# A nanobody against radial spoke head 14 homolog

A methionine, with its long, flexible, greasy side chain, sat on a helical face of our target, the radial spoke head 14 homolog from Ovalentaria. Facing it was a nanobody of 125 residues. Every structure and outcome here was computed, and none came from an experiment.

The target sequence: GKHAQNNHRAPSVMDPNRAPVAFGRRAVPQLFEQLQVQDPAHKVRALTSLCDLVHEPERLYQTVTGGERLQVLLQDDDAAVRSKTCELLHLVMNHSIGRK

The starting nanobody, numbered sequentially rather than by an antibody scheme: QVQLVESGGGSVQAGGSLRLSCAASGQVGRGTIFGWFRQAPGKEREGVAALFSRSEGSYYADSVKGRFTVSLDNAKNTVYLQMNSLKPEDTALYYCAAIVPDPSDESDRNVDFYWGQGTQVTVSA

Predicted starting complex, target first:
Amino acid sequence: GKHAQNNHRAPSVMDPNRAPVAFGRRAVPQLFEQLQVQDPAHKVRALTSLCDLVHEPERLYQTVTGGERLQVLLQDDDAAVRSKTCELLHLVMNHSIGRK
Amino acid sequence: QVQLVESGGGSVQAGGSLRLSCAASGQVGRGTIFGWFRQAPGKEREGVAALFSRSEGSYYADSVKGRFTVSLDNAKNTVYLQMNSLKPEDTALYYCAAIVPDPSDESDRNVDFYWGQGTQVTVSA
């Protein structure tokens, strides 16, 4: 069964290119849950939202810790999923360099 | 601990090719992402290519896509960067990196980067 939460529902603002982003520490884990659906469009939207988040150190850590899932997505049958996964990795590589 | 040693840099004319090698020693963990980075004089270091060691999936920056190929020889623990159709703007110090999440301290979670010393690539017009 679906658990009802007393939090705000995901924003109803429709950005067709992005998945809704949960508030706080649930943001990255919830996006990773969405990467397990079979629908390529949902995967691309979740990856796009992750790209917005990875500039923050804790969210970067959570994203890299999910790296085994990203490895799978580099081999996804859908070209847009593969391309967006590569874009996310580019951001990870470049933002991580700035930490000295 | 991981140590990385790059080789294969040098001077080449535009249009030429070079192959860089990155020999890894020490314990290379599961899920390690190997990366190639470069830094030109006066510019920020930038990521060029990446390879997931297990899946062999690869990533390329737009500026090198179609010209550079990353690959892994698991038997030698060596990552390669084949660079074709080189341009003067590819001139840079090239670094190999291993990108590893470190879960050992939850209060100070971090992504560990291990870096080589770099190998110079110079492309003349």

That methionine was the target's M93, and the binder's F37, A50 and I99 gathered around it. To one side, CDR2 lay against the target's Q71 and L89. To the other, CDR3 covered the target's Y61 and V64. A script chose the swaps, making each candidate from the running best.

## The CDR2 and CDR3 flanks

Introducing G57S/R109K was predicted to lower binding. The binder's G57, in CDR2, had only grazed the target's Q75. Its R109, in CDR3, had formed a salt bridge with the target's E58 and lain against Y61, near the like charge of R25. Lysine kept the charge but lacked arginine's flat, hydrogen-bonding tip. The candidate found no reliable pose, and either swap could have been responsible.

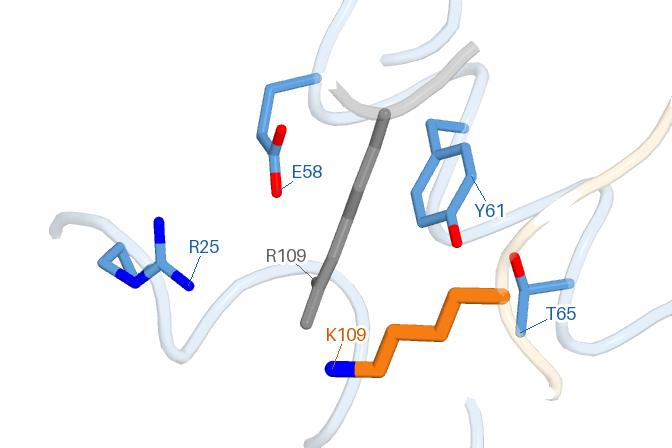
R109K overlaid on the earlier pose near the target's R25, E58, Y61 and T65, with the old side chain gray, the new one orange and target residues blue. Dashes in these pictures mark polar contacts in a single prediction; some don't hold up in repeat predictions, and the text doesn't count them.

In the Y59S/R109L variant, predicted recognition of the target was poorer than in the running best. The binder's Y59, in CDR2, had rested on the target's C86 and L89, a surface that serine was probably too small to cover. Leucine at 109 could form no salt bridge. With no dependable pose, the two losses could not be separated.

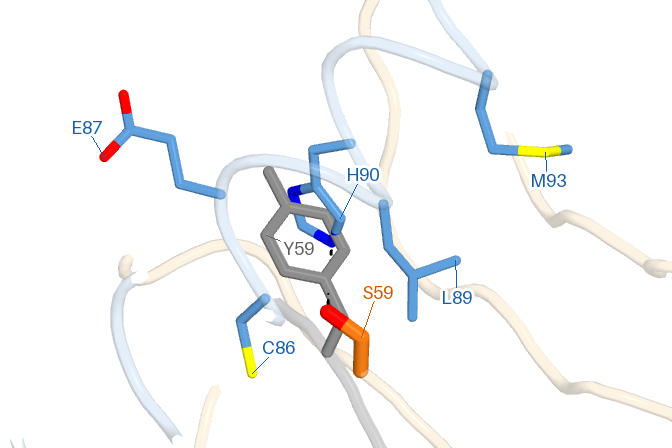
Y59S beside the target's C86, L89, H90 and M93.

For the binder carrying S55T/N110E, modelled association was about on par with the running best. In CDR2, threonine made a hydrogen bond to the target's Q71, which serine had only brushed. In CDR3, glutamate gave up asparagine's bond to the target's R99 and just skimmed Y61. Gain and loss may have cancelled, and neither swap was kept.

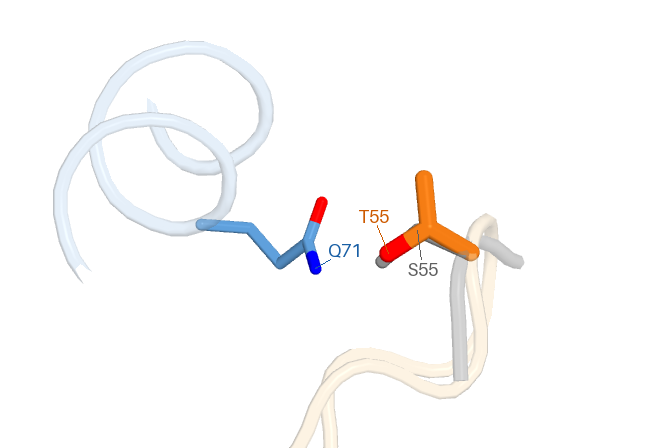
S55T near the target's Q71, with the old binder overlaid on the new pose.

## CDR1 and CDR2 across the helices

Predicted binding after G31Q was stronger. Glycine at this CDR1 position had made no lasting contact. Glutamine reached the target's T65, lay against it and hydrogen-bonded to its backbone, which plausibly explained the gain. Elsewhere, the binder's R109 settled against the target's E58, while its F52 left the target's L74. This candidate became the running best.

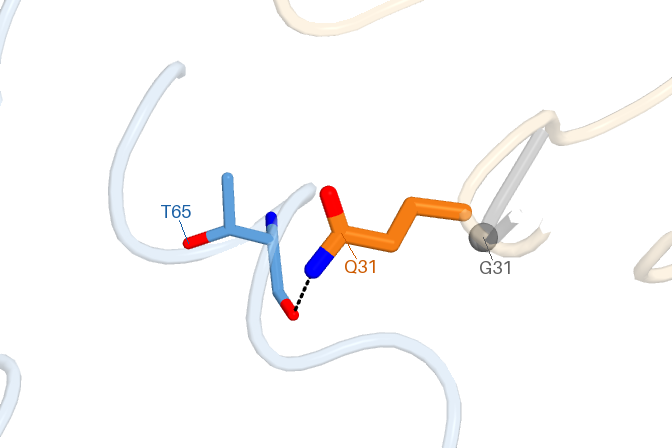
G31Q near the target's T65, with the old binder overlaid on the new pose.

In silico, the S58Y/Y59E variant's affinity declined sharply. The binder's S58 had sat at the edge of the target's L74. Its Y59 had by now spread over the target's C86, L89, H90 and M93, with a hydrogen bond to H90. No convincing pose emerged. A charge on that largely nonpolar patch may have been costly, as may the added bulk at 58.

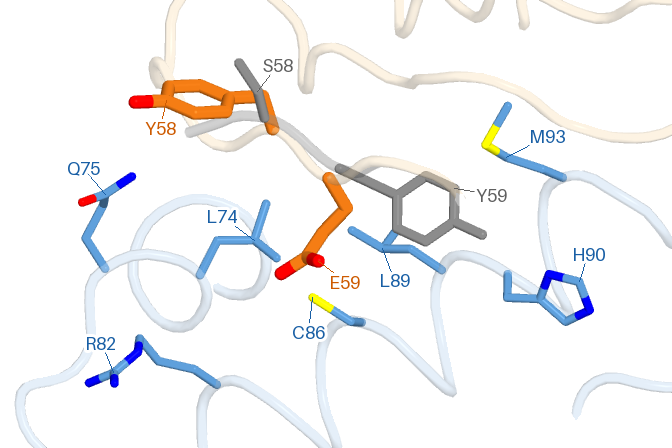
S58Y/Y59E overlaid on the earlier pose near the target's L74, Q75, C86, L89, H90 and M93.

Introducing F52Y was predicted to lower binding greatly. The binder's F52, in CDR2, had nestled against the target's G67, Q71 and L89. One added hydroxyl left the complex without a trustworthy pose. I would infer that this snug spot had no room for it, or no partner to repay the cost of burying it.

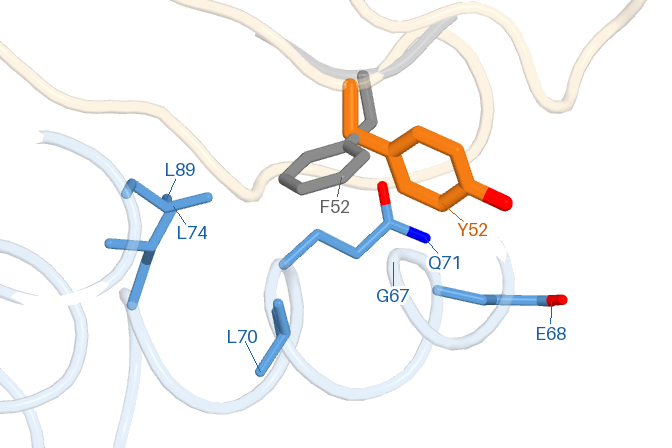
F52Y overlaid on the earlier pose among the target's G67, L70, Q71, L74 and L89.

In the S55T variant, computed recognition was poorer than in the running best. In this background, the binder's serine already hydrogen-bonded to the target's Q71. Threonine lost that bond and leaned on the target's E68, and new contacts elsewhere, including the binder's R54 on E68, did not compensate. Threonine had made the bond in the earlier pair, so its effect seemed to depend on the surrounding pose.

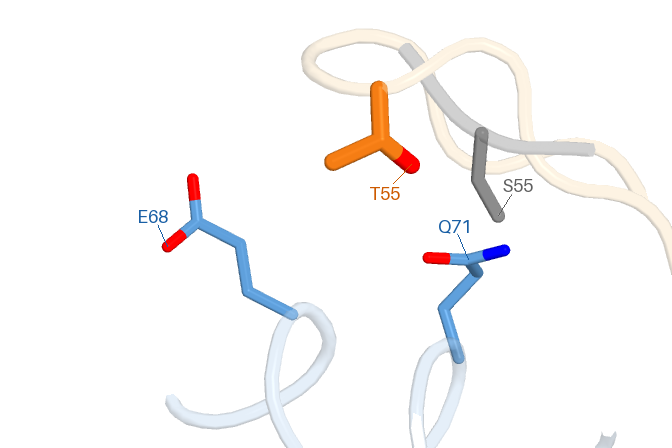
S55T beside the target's E68 and Q71.

## CDR3 and the surface around the target's Y61

For the binder carrying R109E/N110I, predicted association was strongly disfavored. Reversing the charge at 109 would have set an acid against the target's E58, arginine's salt-bridge partner. The binder's N110 had been only lightly touching the target's Y61. Repulsion was a reasonable suspect, but the swaps came together and gave no clear pose.

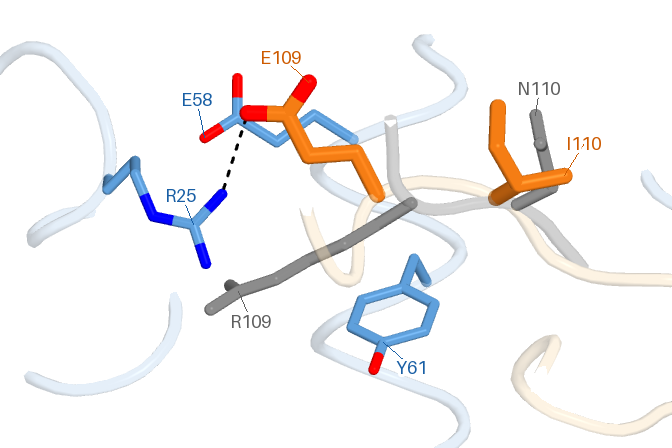
R109E/N110I near the target's R25, E58 and Y61.

Modelled binding after S55G/D102P was much weaker. Glycine removed the hydroxyl available to the target's Q71. Proline replaced an aspartate that had hardly met the target's Y61, but between the binder's P101 and P103 it made a run of prolines that may have distorted CDR3. No reliable pose remained to tell us which mattered.

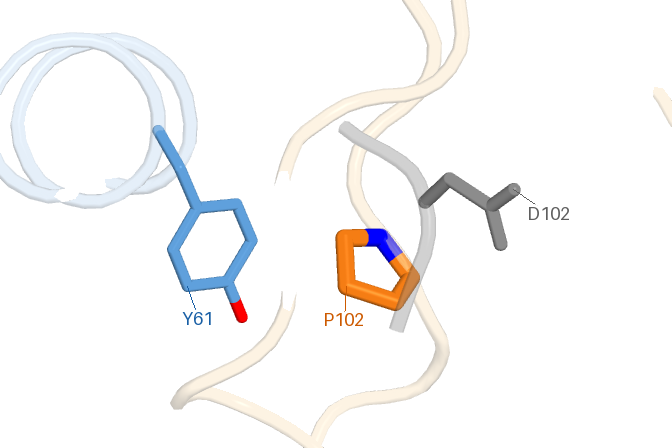
D102P near the target's Y61.

In silico, the D102W variant's affinity declined relative to the running best. Like aspartate, tryptophan only grazed the target's Y61, so its large ring found little to cover. The binder's F113 gained the target's L60, while its R109 no longer lay snugly against E58. These small shifts did not clearly explain the decline.

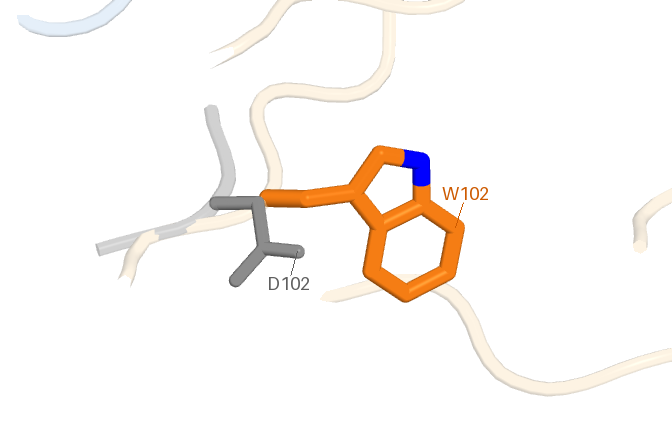
D102W, with no target residue close enough to be drawn.

Introducing P101V was predicted to lower binding. The binder's proline had rested on the target's Y61, V64 and T65. Valine kept Y61 and V64 but lost T65, and the binder's Q31 stopped packing there too. New contacts from the binder's F113 and W115 did not make up for it. Proline's rigid ring may have held this stretch of loop in shape.

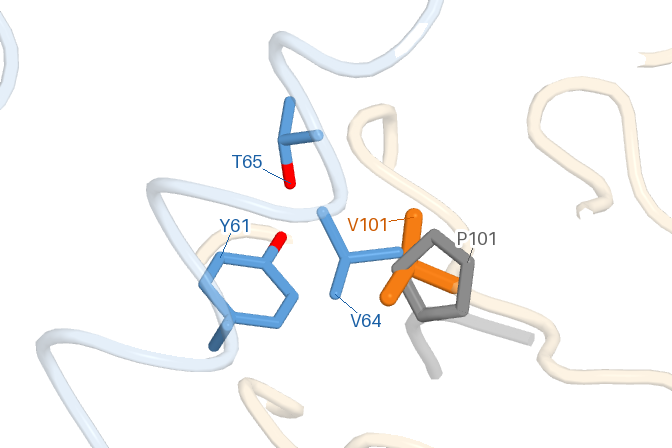
P101V against the target's Y61, V64 and T65.

In the V111Y variant, predicted recognition was far poorer than in the running best. The binder's valine had fitted among the target's L60, Y61 and V64, a compact nonpolar group in a hydrophobic nook. Tyrosine produced no credible pose, most likely because it was too large.

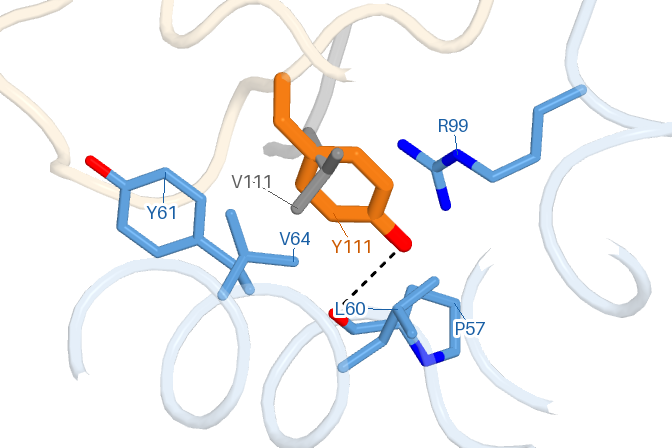
V111Y near the target's P57, L60, Y61, V64 and R99.

For the binder carrying P103T/F113Q, computed association was disfavored. Threonine kept little of proline's contact with the target's Y61. Glutamine stayed on the target's S96, as phenylalanine had, bonded to its backbone and reached the target's R99. Meanwhile, the binder's R109 loosened against E58. The new hydrogen bond was not enough, though neither swap could be blamed alone.

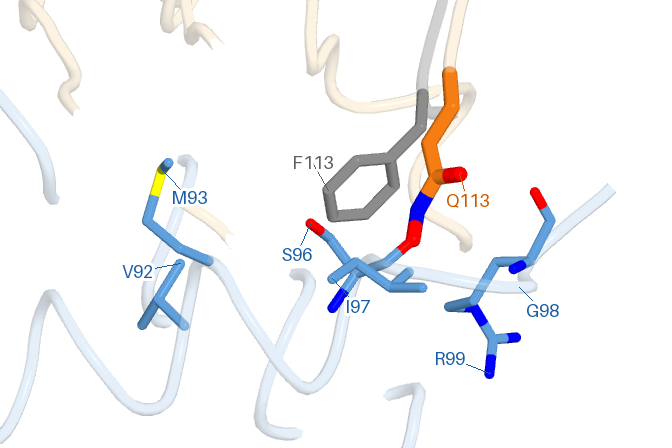
F113Q beside the target's M93, S96, I97 and R99.

## The edges of CDR2 and CDR3

Predicted binding after S55E/Y59M was much weaker. Glutamate lost serine's bond to the target's Q71 and found no stable partner. Methionine held the target's C86 and L89 and added L74, but gave up tyrosine's contacts with H90 and M93, hydrogen bond included. The binder's I33 also left the target's V64. Both swaps removed polar anchors, and either may have mattered.

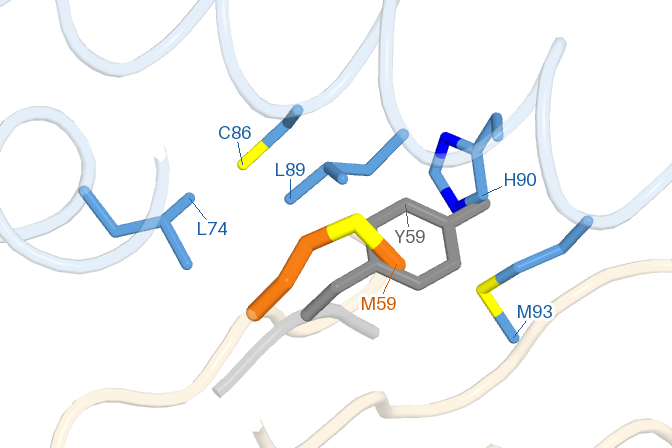
Y59M among the target's L74, C86, L89, H90 and M93.

In silico, the S58G/N110G variant's affinity improved greatly over the running best. The binder's residue 58 still only skimmed the target's L74, and now Q71, while 110 stayed at the fringe of Y61. The gains lay elsewhere: the binder's F52 reached the target's V92 and M93, and its S53 met E68, although its Q31 no longer packed against T65. Glycine's small size and flexibility may have let the loops seat better. Both swaps were carried forward.

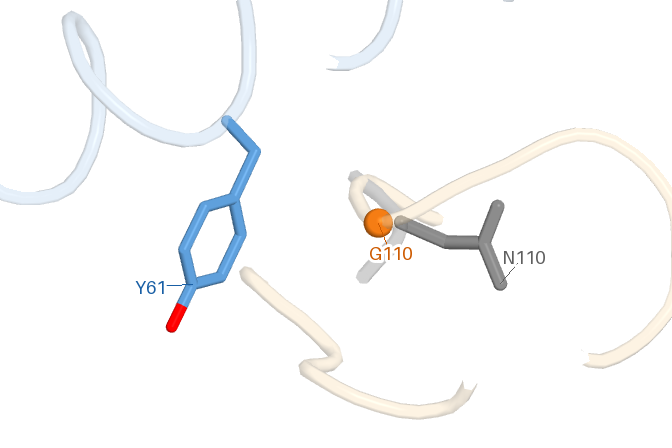
N110G near the target's Y61.

Introducing D102V/F113I was predicted to raise binding. Valine, like aspartate, scarcely met the target's Y61. Isoleucine only brushed the target's S96 and I97, where phenylalanine had lain on I97 and G98. Around them, the binder's E44 gained the target's R99, its I99 gained S96 and its P103 gained Y61, while contacts with the target's N94, T65 and E58 were lost. The benefit seemed indirect and could not be assigned to either swap. Both were kept.

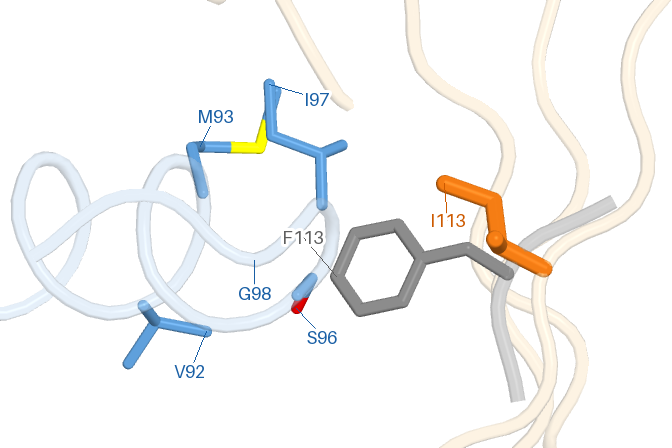
F113I beside the target's M93, S96, I97 and G98.

## What this target wants

The best design carried G31Q/S58G/D102V/N110G/F113I. It had a confidently modelled interface and was predicted to bind far better than the start.

Its sequence: QVQLVESGGGSVQAGGSLRLSCAASGQVGRQTIFGWFRQAPGKEREGVAALFSRSEGGYYADSVKGRFTVSLDNAKNTVYLQMNSLKPEDTALYYCAAIVPVPSDESDRGVDIYWGQGTQVTVSA

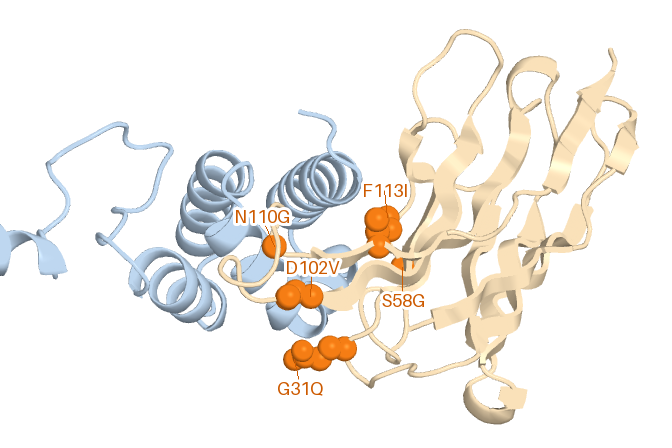
The final complex, with the target pale blue, the binder pale orange and side chains that differ from the start as orange spheres.

The predictions favored a nonpolar cover for the target's M93, supplied by the binder's F37, A50, F52 and Y59. Position 52 preferred phenylalanine to tyrosine, and every candidate that replaced Y59 fared worse, though always alongside another swap. In CDR3, rigid P101 suited the target's Y61 and V64, and compact V111 suited its L60.

Polar contacts ringed that core. The binder's S53 and S55 bonded to the target's Q71, its S104 to the target's E58, and its E44 paired with the target's R99. Glutamine at binder position 31 helped when introduced, although its packing on T65 did not last. No candidate replacing the binder's R109 did well, but it ended up against the target's H95 to G98, so its early salt bridge was not a fixed requirement.

At the edges, the predictions favored glycines at binder positions 58 and 110 together, and medium-sized aliphatic side chains at 102 and 113 together. They argued against a hydroxyl on the ring at 52 and large aromatics at 102 or 111, and, less certainly, against acids at 55, 59 or 109.